Interviewer: A tryptophan sits at one edge of this site, along a helical surface that mixes hydrophobic and acidic side chains. It belongs to an RNA polymerase protein from Ornithinimicrobiaceae, possibly a single domain of it.

The target is: MRSTHEQEFAEFFDSSSPRLLSAAWMLTGDGHVAEELVQEALARTYARWGRVRRGNPAAYTRRTIVNLHTDRWRKRRREVLTDTVPERPTADDPLSVDLVRALARLPRRERECVVLRHYLDLSEAETARTLGVGVGSVKKYAMNGRRALRELLEGVESHD

The starting minibinder is: MSNEELFQKAKERWREDSKKNREEYREKVKLSGNEEEKIEAKKEYQRKFRGLSRKFFEDLKKIQ

A model of the two together, with the target as the first chain:
Amino acid sequence: MRSTHEQEFAEFFDSSSPRLLSAAWMLTGDGHVAEELVQEALARTYARWGRVRRGNPAAYTRRTIVNLHTDRWRKRRREVLTDTVPERPTADDPLSVDLVRALARLPRRERECVVLRHYLDLSEAETARTLGVGVGSVKKYAMNGRRALRELLEGVESHD
Amino acid sequence: MSNEELFQKAKERWREDSKKNREEYREKVKLSGNEEEKIEAKKEYQRKFRGLSRKFFEDLKKIQ
């Protein structure tokens, strides 16, 4: 197919994929999950490209990733109550770096706010809208998350 | 083949190829002797991810 819309999507995809993948790694701490979130979000963006291209495709795709992450987190919480095998990155998590590991130790909201605000450069208002929380909460979570992350990264290097 | 079946087939192929890419990356990191080699392995992994995802979207074009 030779539509102008398909070419536009391909360009959007090429420019956005590396940061989206890194963000999904930061949100989930799991490369397999991150890959699936990005692939599904981009597939949904592609399916709706005619409409989405007129707005802000990056914002749409980011919101889709966060929504899929939230849905997966809720399902995982229910499964943990009934599942005896804990999920962990035991397979030598290949994209785990000190930052990703430290982010995984943060409370979920702090991790989400830090990643959206400071890696993806969303405003506080955009972050609040994306996560479905108040702007005041975003400010607090991001501040607390930055502080905790700084402490974890200093401690990680000390214990090597 | 129905559109849903074609979509599931494209997803399954992408998942298999992505698993191979992750396994190759893991082996390169395991064999790495320094941080620079690990960084290059990560860059290659991300580059291949983009290629596999582009192939996935070519498959999706066939569903329409």
């Amino acid at each position: 197919m030779r539509s102008t819309h398909e070419q536009e999507f391909a360009e959007f995809f090429d420019s956005s994929s590396p940061r989206l993948l890194s963000a999904a790694w930061m949100l989930t701490g799991d490369g397999h999950v991150a890959e699936e979130l990005v692939q599904e979000a981009l597939a949904r963006t592609y399916a709706r490209w005619g409409r989405v291209r007129r707005g802000n495709p990056a914002a749409y795709t980011r919101r889709t990733i966060v929504n899929l992450h939230t849905d997966r987190w809720r399902k995982r919480r229910r499964e943990v109550l009934t599942d005896t095998v804990p999920e962990r990155p035991t397979a030598d998590d290949p994209l785990s770096v000190d930052l990703v590991r430290a982010l995984a130790r943060l409370p979920r909201r702090e991790r989400e706010c830090v990643v959206l605000r400071h890696y993806l450069d969303l405003s506080e208002a955009e972050t609040a809208r994306t996560l479905g929380v108040g702007v005041g909460s975003v400010k607090k979570y991001a501040m607390n998350g930055r502080r905790a992350l700084r402490e974890l990264l200093e401690g990680v290097e000390s214990h090597d | 083949m129905s559109n849903e079946e074609l979509f599931q087939k494209a997803k399954e192929r992408w998942r298999e190829d992505s698993k191979k890419n992750r396994e190759e990356y893991r082996e390169k990191v395991k064999l790495s002797g320094n941080e620079e080699e690990k960084i290059e392995a990560k860059k290659e992994y991300q580059r291949k991810f983009r290629g596999l995802s582009r192939k996935f979207f070519e498959d999706l074009k066939k569903i329409q």

How should we read the results?

Designer: All structures and all shifts in binding are computed, with no measurement to confirm them. Each design is compared with the best so far, the working design.

Interviewer: Take Y45V/F56Q, on the binder's second helix. Tyr45 touches target Leu21 and Leu95 and hydrogen-bonds to Glu35, while Phe56 rests against target Gln39.

Designer: The pair is predicted to weaken binding, and no reliable placement emerges. Valine lacks tyrosine's reach and hydroxyl, which may matter, but either substitution could be responsible.

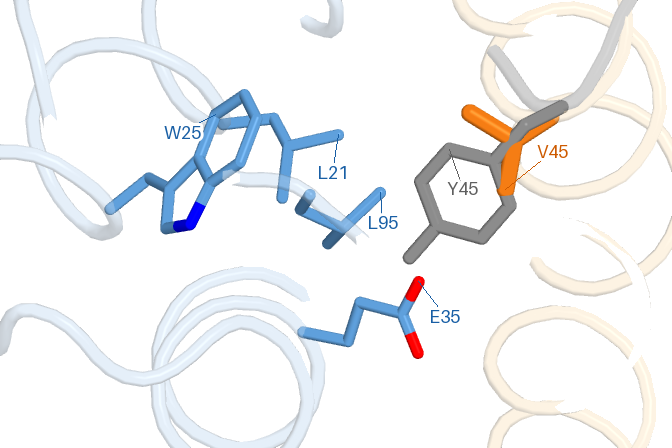
Y45V is shown near target Leu21, Trp25, Glu35 and Leu95, with the old side chain gray, the new one orange and target residues blue. Throughout, dashed lines are the polar contacts of just the one model drawn; the text counts only contacts that most of the models share.

Interviewer: What about F57Y? Binder Phe57 sits among target Phe9, Phe13, Leu42, Ala43 and Tyr46.

Designer: It comes out behind in the prediction, with an uncertain binding mode. This hydrophobic patch probably accommodates the added hydroxyl poorly.

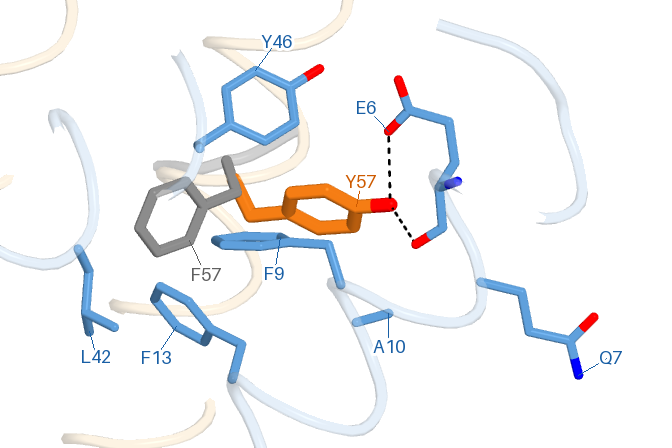
F57Y is shown with target Phe9, Phe13, Leu42 and Tyr46.

Interviewer: F49V changes a second-helix ring that contacts target Leu21, Glu35 and Val38.

Designer: That is predicted to diminish binding, and the binder has no clear placement. Valine is also hydrophobic, but likely too short to fill the space. It also favors helices less.

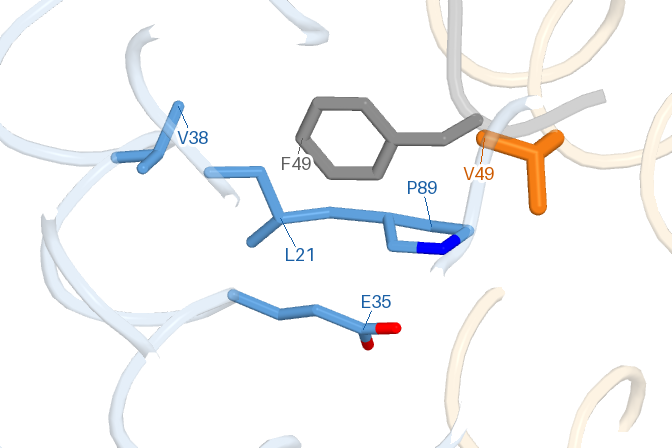
F49V is shown with target Leu21, Glu35 and Val38.

Interviewer: And R22L/K42H/F57L/L60E? Binder Arg22, on the first helix, lies against target Gly31 and His32 and forms a salt bridge with Glu35. Lys42 has no lasting contact, Phe57 fills the hydrophobic patch, and Leu60 touches target Tyr46.

Designer: Together they are predicted to impair binding, leaving the complex ill-defined. Losing the salt bridge or placing a charge beside the patch could explain it, but no substitution is isolated.

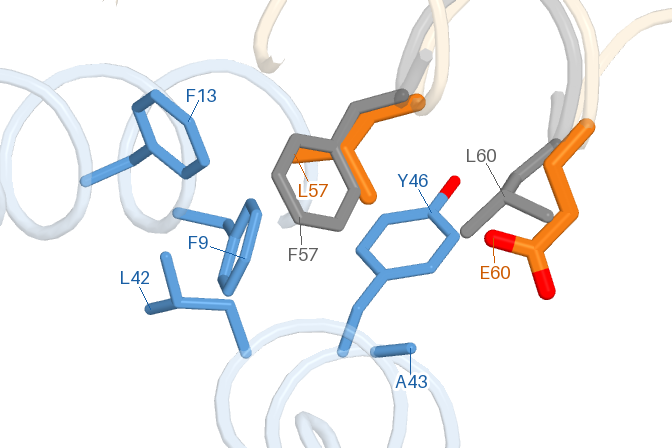
F57L and L60E are shown with target Phe9, Phe13, Leu42, Ala43 and Tyr46.

Interviewer: Y25F/F56Y removes one hydroxyl and adds another. Binder Tyr25 touches Leu95 in a target loop, and Phe56 touches target Gln39.

Designer: This is predicted to strengthen binding and becomes the working design. Phe25 meets target Pro94 as well as Leu95, and Tyr56 stays against Gln39. Binder Tyr45 gains a hydrogen bond to the target's tryptophan, Trp25, while losing its packing against Glu35. A plain ring may suit the nonpolar loop residues and a hydroxyl the polar glutamine, though their shares are unknown.

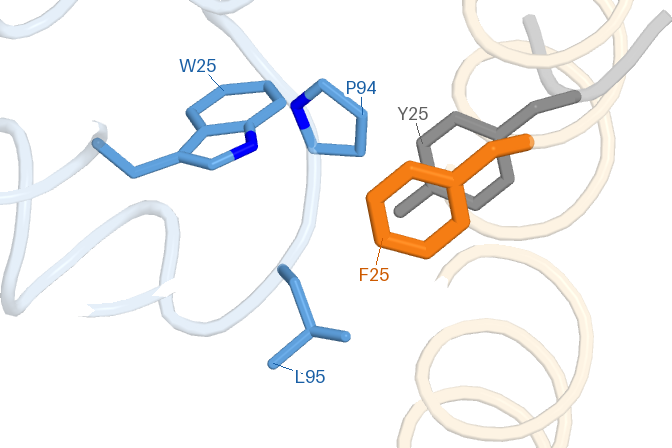
Y25F is shown with target Trp25, Pro94 and Leu95.

Interviewer: What does R22K/Y56R do? Binder Arg22 contacts target Gly31, His32 and Glu35, and Tyr56 contacts Gln39.

Designer: The prediction puts it behind. Lys22 keeps the Glu35 salt bridge and touches target Pro94, but leaves Gly31 and His32. Arg56 still meets Gln39. Elsewhere, binder Phe25 loses Leu95, Tyr45 loses its bond to Trp25, and Gln46 loses packing against Pro18. Arginine's broad, flat tip may offer more than charge at position 22, though Arg56 could also be at fault.

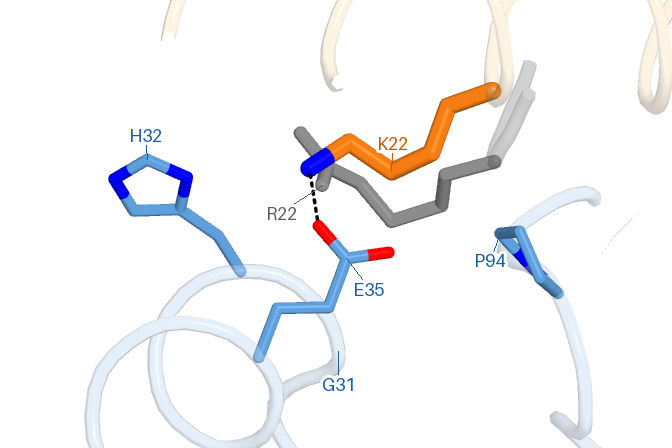
R22K is shown with target Gly31, His32, Glu35 and Pro94.

Interviewer: S18Q lengthens a first-helix serine that only grazes target Glu35.

Designer: Predicted binding is essentially unchanged, so the working design keeps serine. Gln18 lies against Glu35 and hydrogen-bonds to it, and binder Tyr45 regains its packing there. The new bond may merely repay the cost of displacing water and immobilizing a flexible side chain.

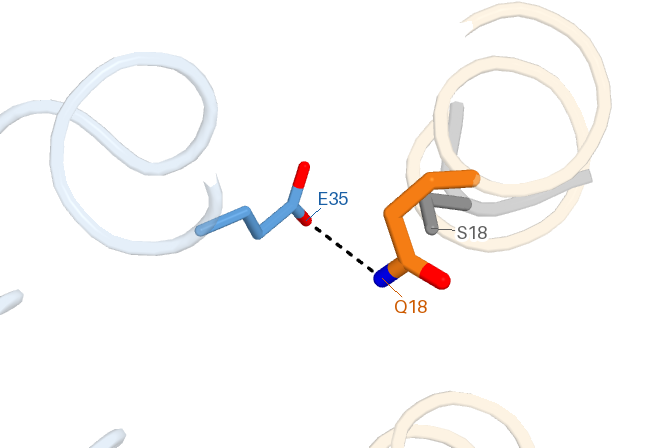
S18Q is shown with target Glu35.

Interviewer: How does F57H fare, replacing the binder's phenyl ring in the patch around target Phe9 and Phe13?

Designer: It is predicted to weaken binding, with no dependable bound arrangement. Histidine, like tyrosine, brings polar atoms, so a ring alone seems insufficient here.

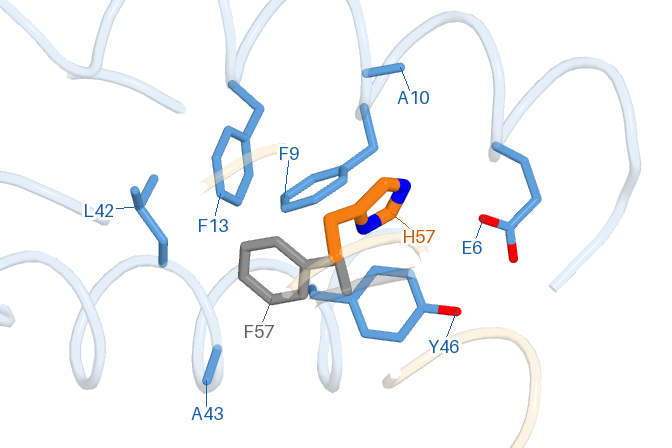
F57H is shown with target Phe9, Phe13, Leu42, Ala43 and Tyr46.

Interviewer: R50K/S53T/R54Y/F57L runs along the second helix. Binder Arg50 touches target Phe13, Asp14, Ser17 and Pro18. Ser53 touches Phe13, Arg54 pairs with Asp14, and Phe57 occupies the patch.

Designer: The set is predicted to boost binding, and all of it enters the working design. Lys50 leaves Pro18 but takes over the Asp14 salt bridge. Tyr54 spreads across target Arg2, Phe9, Ala10 and Phe13, hydrogen-bonding to Arg2. Thr53 adds a contact with Gln39, as does binder Lys11. Leu57 retains Phe9, Phe13 and Ala43. The likely benefit is wider hydrophobic coverage with the charge pair preserved. Leucine is acceptable at 57 in this company, though it may not be the source of the gain.

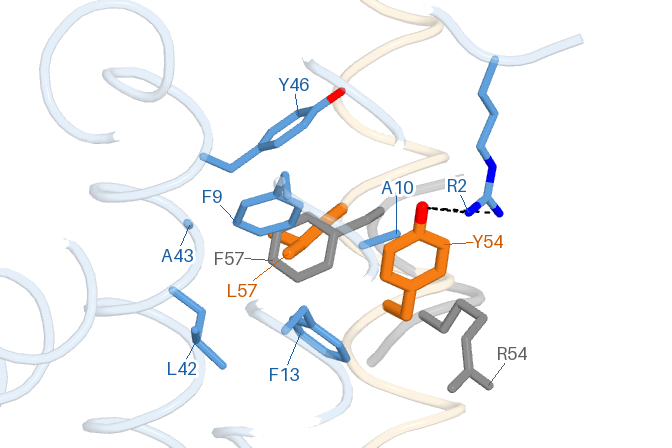
F57L and R54Y are shown with target Arg2, Phe9, Ala10, Phe13 and Leu42.

Interviewer: E35R reverses a charge on the binder's second helix, where its own Glu35 has no persistent target contact.

Designer: It comes out ahead in the prediction and is carried forward. Arg35 has no persistent contact in this model either, so contacts don't explain the result. Longer-range attraction to the acidic target loop is one possibility.

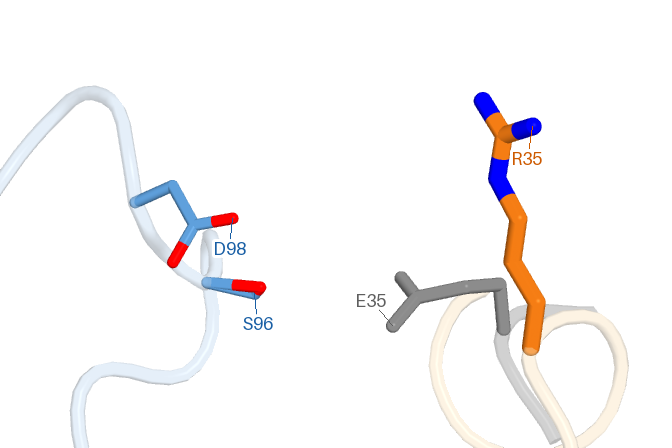
E35R is shown with target Ser96 and Asp98.

Interviewer: And Y45T? Binder Tyr45 now touches target Leu21, Trp25 and Glu35, hydrogen-bonding to the latter two.

Designer: This single substitution is predicted to impair binding severely, and no trustworthy placement remains. Threonine has a hydroxyl, but holds it close to the backbone. Tyrosine's ring probably both fills the space and carries the hydroxyl out to its partners.

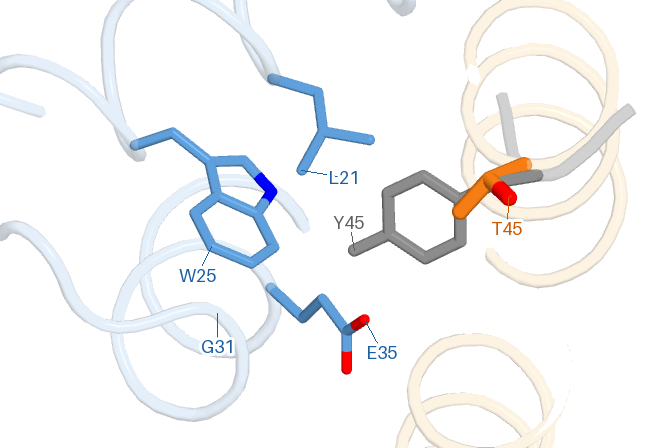
Y45T, laid onto the earlier design's pose, is shown with target Leu21, Trp25, Gly31 and Glu35.

Interviewer: Consider R15N/R26F/Y56A/E58D. Binder Arg15, Arg26 and Glu58 form salt bridges with target Glu36, Asp92 and Arg2, respectively, and Tyr56 touches Gln39.

Designer: That design falls far behind in the prediction. Asn15, Ala56 and Asp58 make no lasting contacts, while Phe26 meets target Asp93 and Pro94. Binder Lys11 loses Glu36 and Gln39, and Tyr45 loses packing against Trp25. New contacts, from binder Phe25 to Leu95, Phe49 to Gln39 and Tyr54 to the Ala10 backbone, apparently cannot offset the combined losses.

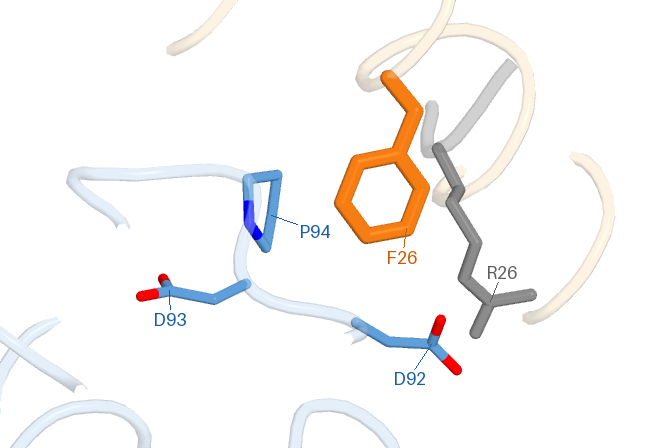
R26F is shown with target Asp92, Asp93 and Pro94.

Interviewer: What of R15A/F49P/Y54W/L57I? Binder Arg15 pairs with target Glu36, Phe49 meets Leu21, Glu35 and Val38, and Tyr54 and Leu57 share Phe9 and Phe13.

Designer: Binding is predicted to diminish sharply, and the complex is uncertain. Proline is a strong suspect, since it removes the ring and disrupts helical hydrogen bonding. Tryptophan and isoleucine cannot be judged separately.

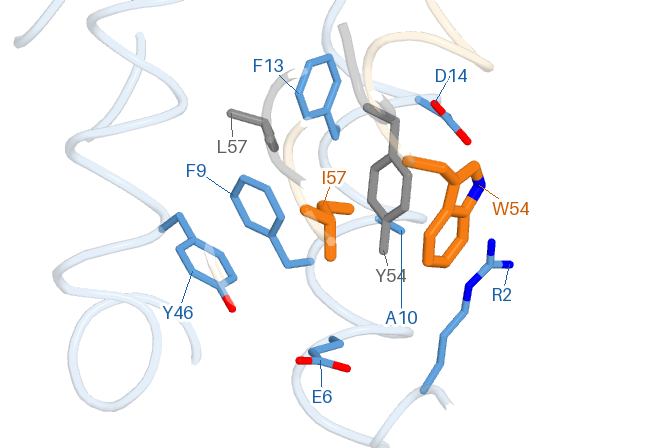
Y54W and L57I are shown with target Phe9, Ala10, Phe13 and Tyr46.

Interviewer: R26V/Y56F replaces the binder arginine paired with target Asp92 and the tyrosine against target Gln39.

Designer: The pair is predicted to weaken binding greatly. Val26 has no stable contact, while Phe56 still touches Gln39. The lost salt bridge, valine's poor fit in a helix or the missing hydroxyl might contribute, but the contacts hardly account for so large a drop.

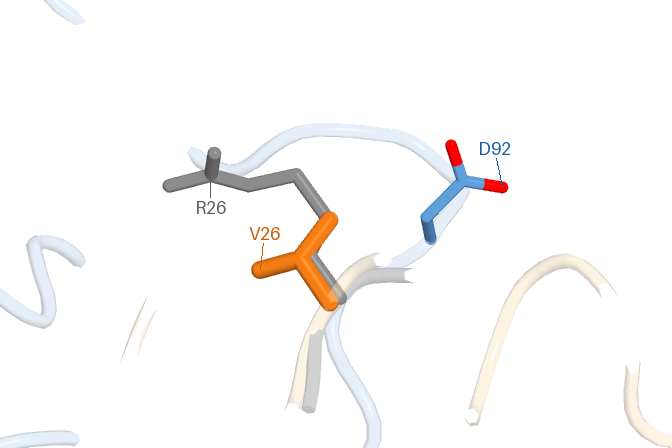
R26V is shown with target Asp92.

Interviewer: And N3K/R26L, both on the first helix? Binder Asn3 has no regular target contact, and Arg26 pairs with target Asp92.

Designer: This is predicted to improve binding and becomes the working design. Lys3 has no regular contact, and Leu26 just brushes target Trp25. Binder Arg22 now lies against Trp25, and Phe25 trades Pro94 for Leu95. So Arg26's salt bridge appears dispensable. Leucine may support the helix better than valine, or Lys3 may add useful positive charge, but neither is isolated.

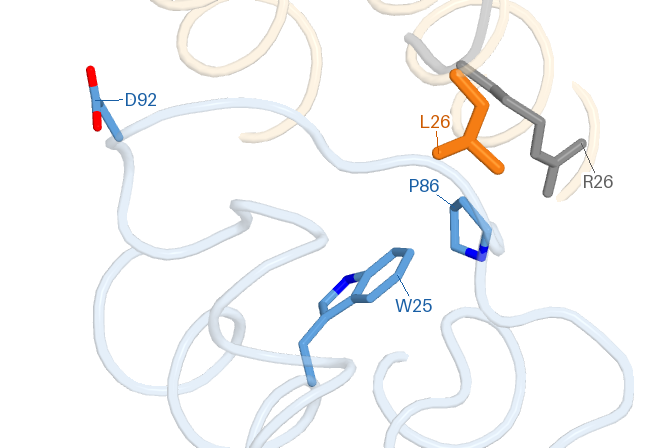
R26L is shown with target Trp25, Pro86 and Asp92.

Interviewer: What about R15E/Y45D/F49I/E58F? Binder Arg15 and Glu58 pair with target Glu36 and Arg2. Tyr45 and Phe49 both contact Leu21 and Glu35, with Tyr45 also reaching Trp25 and Leu95.

Designer: The prediction puts it far behind, without a credible placement. It removes both central rings and brings negative charges toward target Glu35 and Glu36, so lost packing and repulsion probably combine.

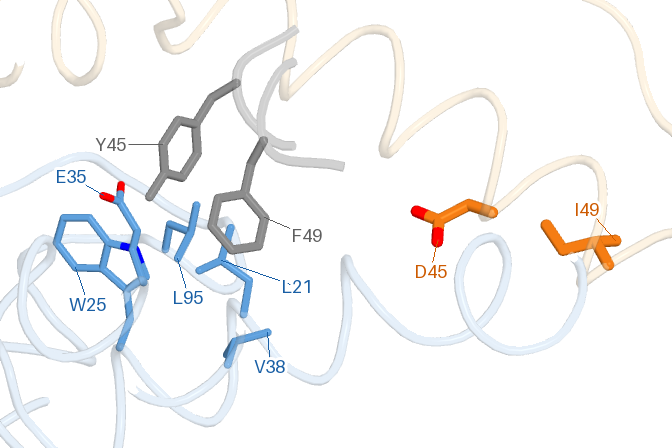
Y45D and F49I, laid onto the earlier design's pose, are shown with target Leu21, Trp25, Glu35, Val38 and Leu95.

Interviewer: Take R22E/F25L/L26F/R35Q. Binder Arg22 touches target Trp25, Gly31 and His32 and pairs with Glu35. Phe25 meets Leu95, Leu26 skims Trp25, and Arg35 now has a salt bridge with Asp92.

Designer: These are predicted to impair binding heavily, with no well-defined complex. Both salt bridges become impossible, and Glu22 would likely repel target Glu35, although the other substitutions may contribute.

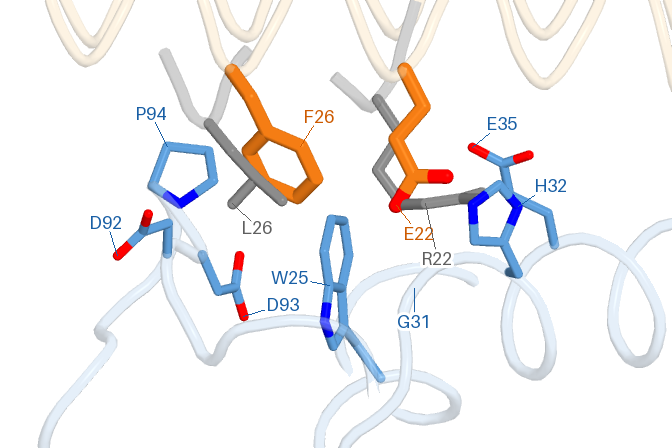
R22E and L26F are shown with target Trp25, His32, Glu35, Asp92 and Pro94.

Interviewer: Which design is best overall?

Designer: The one carrying N3K/Y25F/R26L/E35R/R50K/S53T/R54Y/F56Y/F57L. It comes out far ahead of the start in the prediction, with a confidently modelled interface.

Its sequence is: MSKEELFQKAKERWREDSKKNREEFLEKVKLSGNREEKIEAKKEYQRKFKGLTYKYLEDLKKIQ

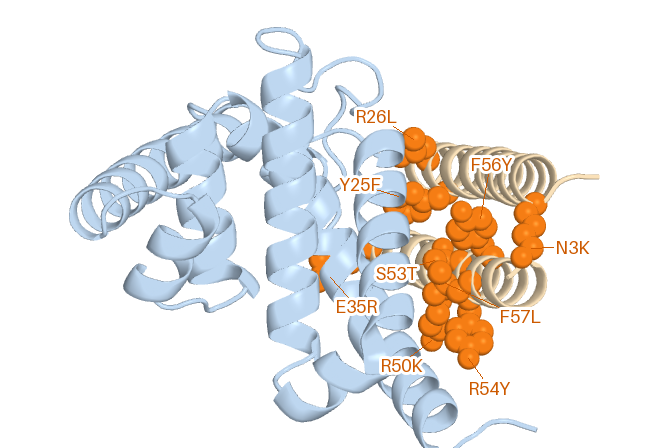
The final complex shows the target in pale blue, the binder in pale orange and side chains that differ from the start as orange spheres.

Interviewer: What does this target want from a binder?

Designer: The predictions favor large aromatic side chains at the center: binder Tyr45, hydrogen-bonded to target Trp25 and Glu35, and Phe49, against Leu21 and Val38. The patch around target Phe9 and Phe13 suits a nonpolar residue at 57, with the best design combining Leu57, Tyr54 and Thr53. Binder Phe25 covers target Leu95, while Tyr56 and the never-substituted Trp14 flank Gln39.

Around that core, the predictions favor positive charges facing the target's acids: binder Arg22 at Glu35, Lys11 and Arg15 at Glu36, Arg35 at Asp92, and Lys50 at Asp14. Binder Glu58 complements target Arg2. Apart from Arg35, the support for these comes from modelled contacts or combined substitutions.

The predictions disfavor short side chains at 45 and 49 and polar rings at 57. With less certainty, they also argue against proline within the second helix and negative charges facing the target's glutamates.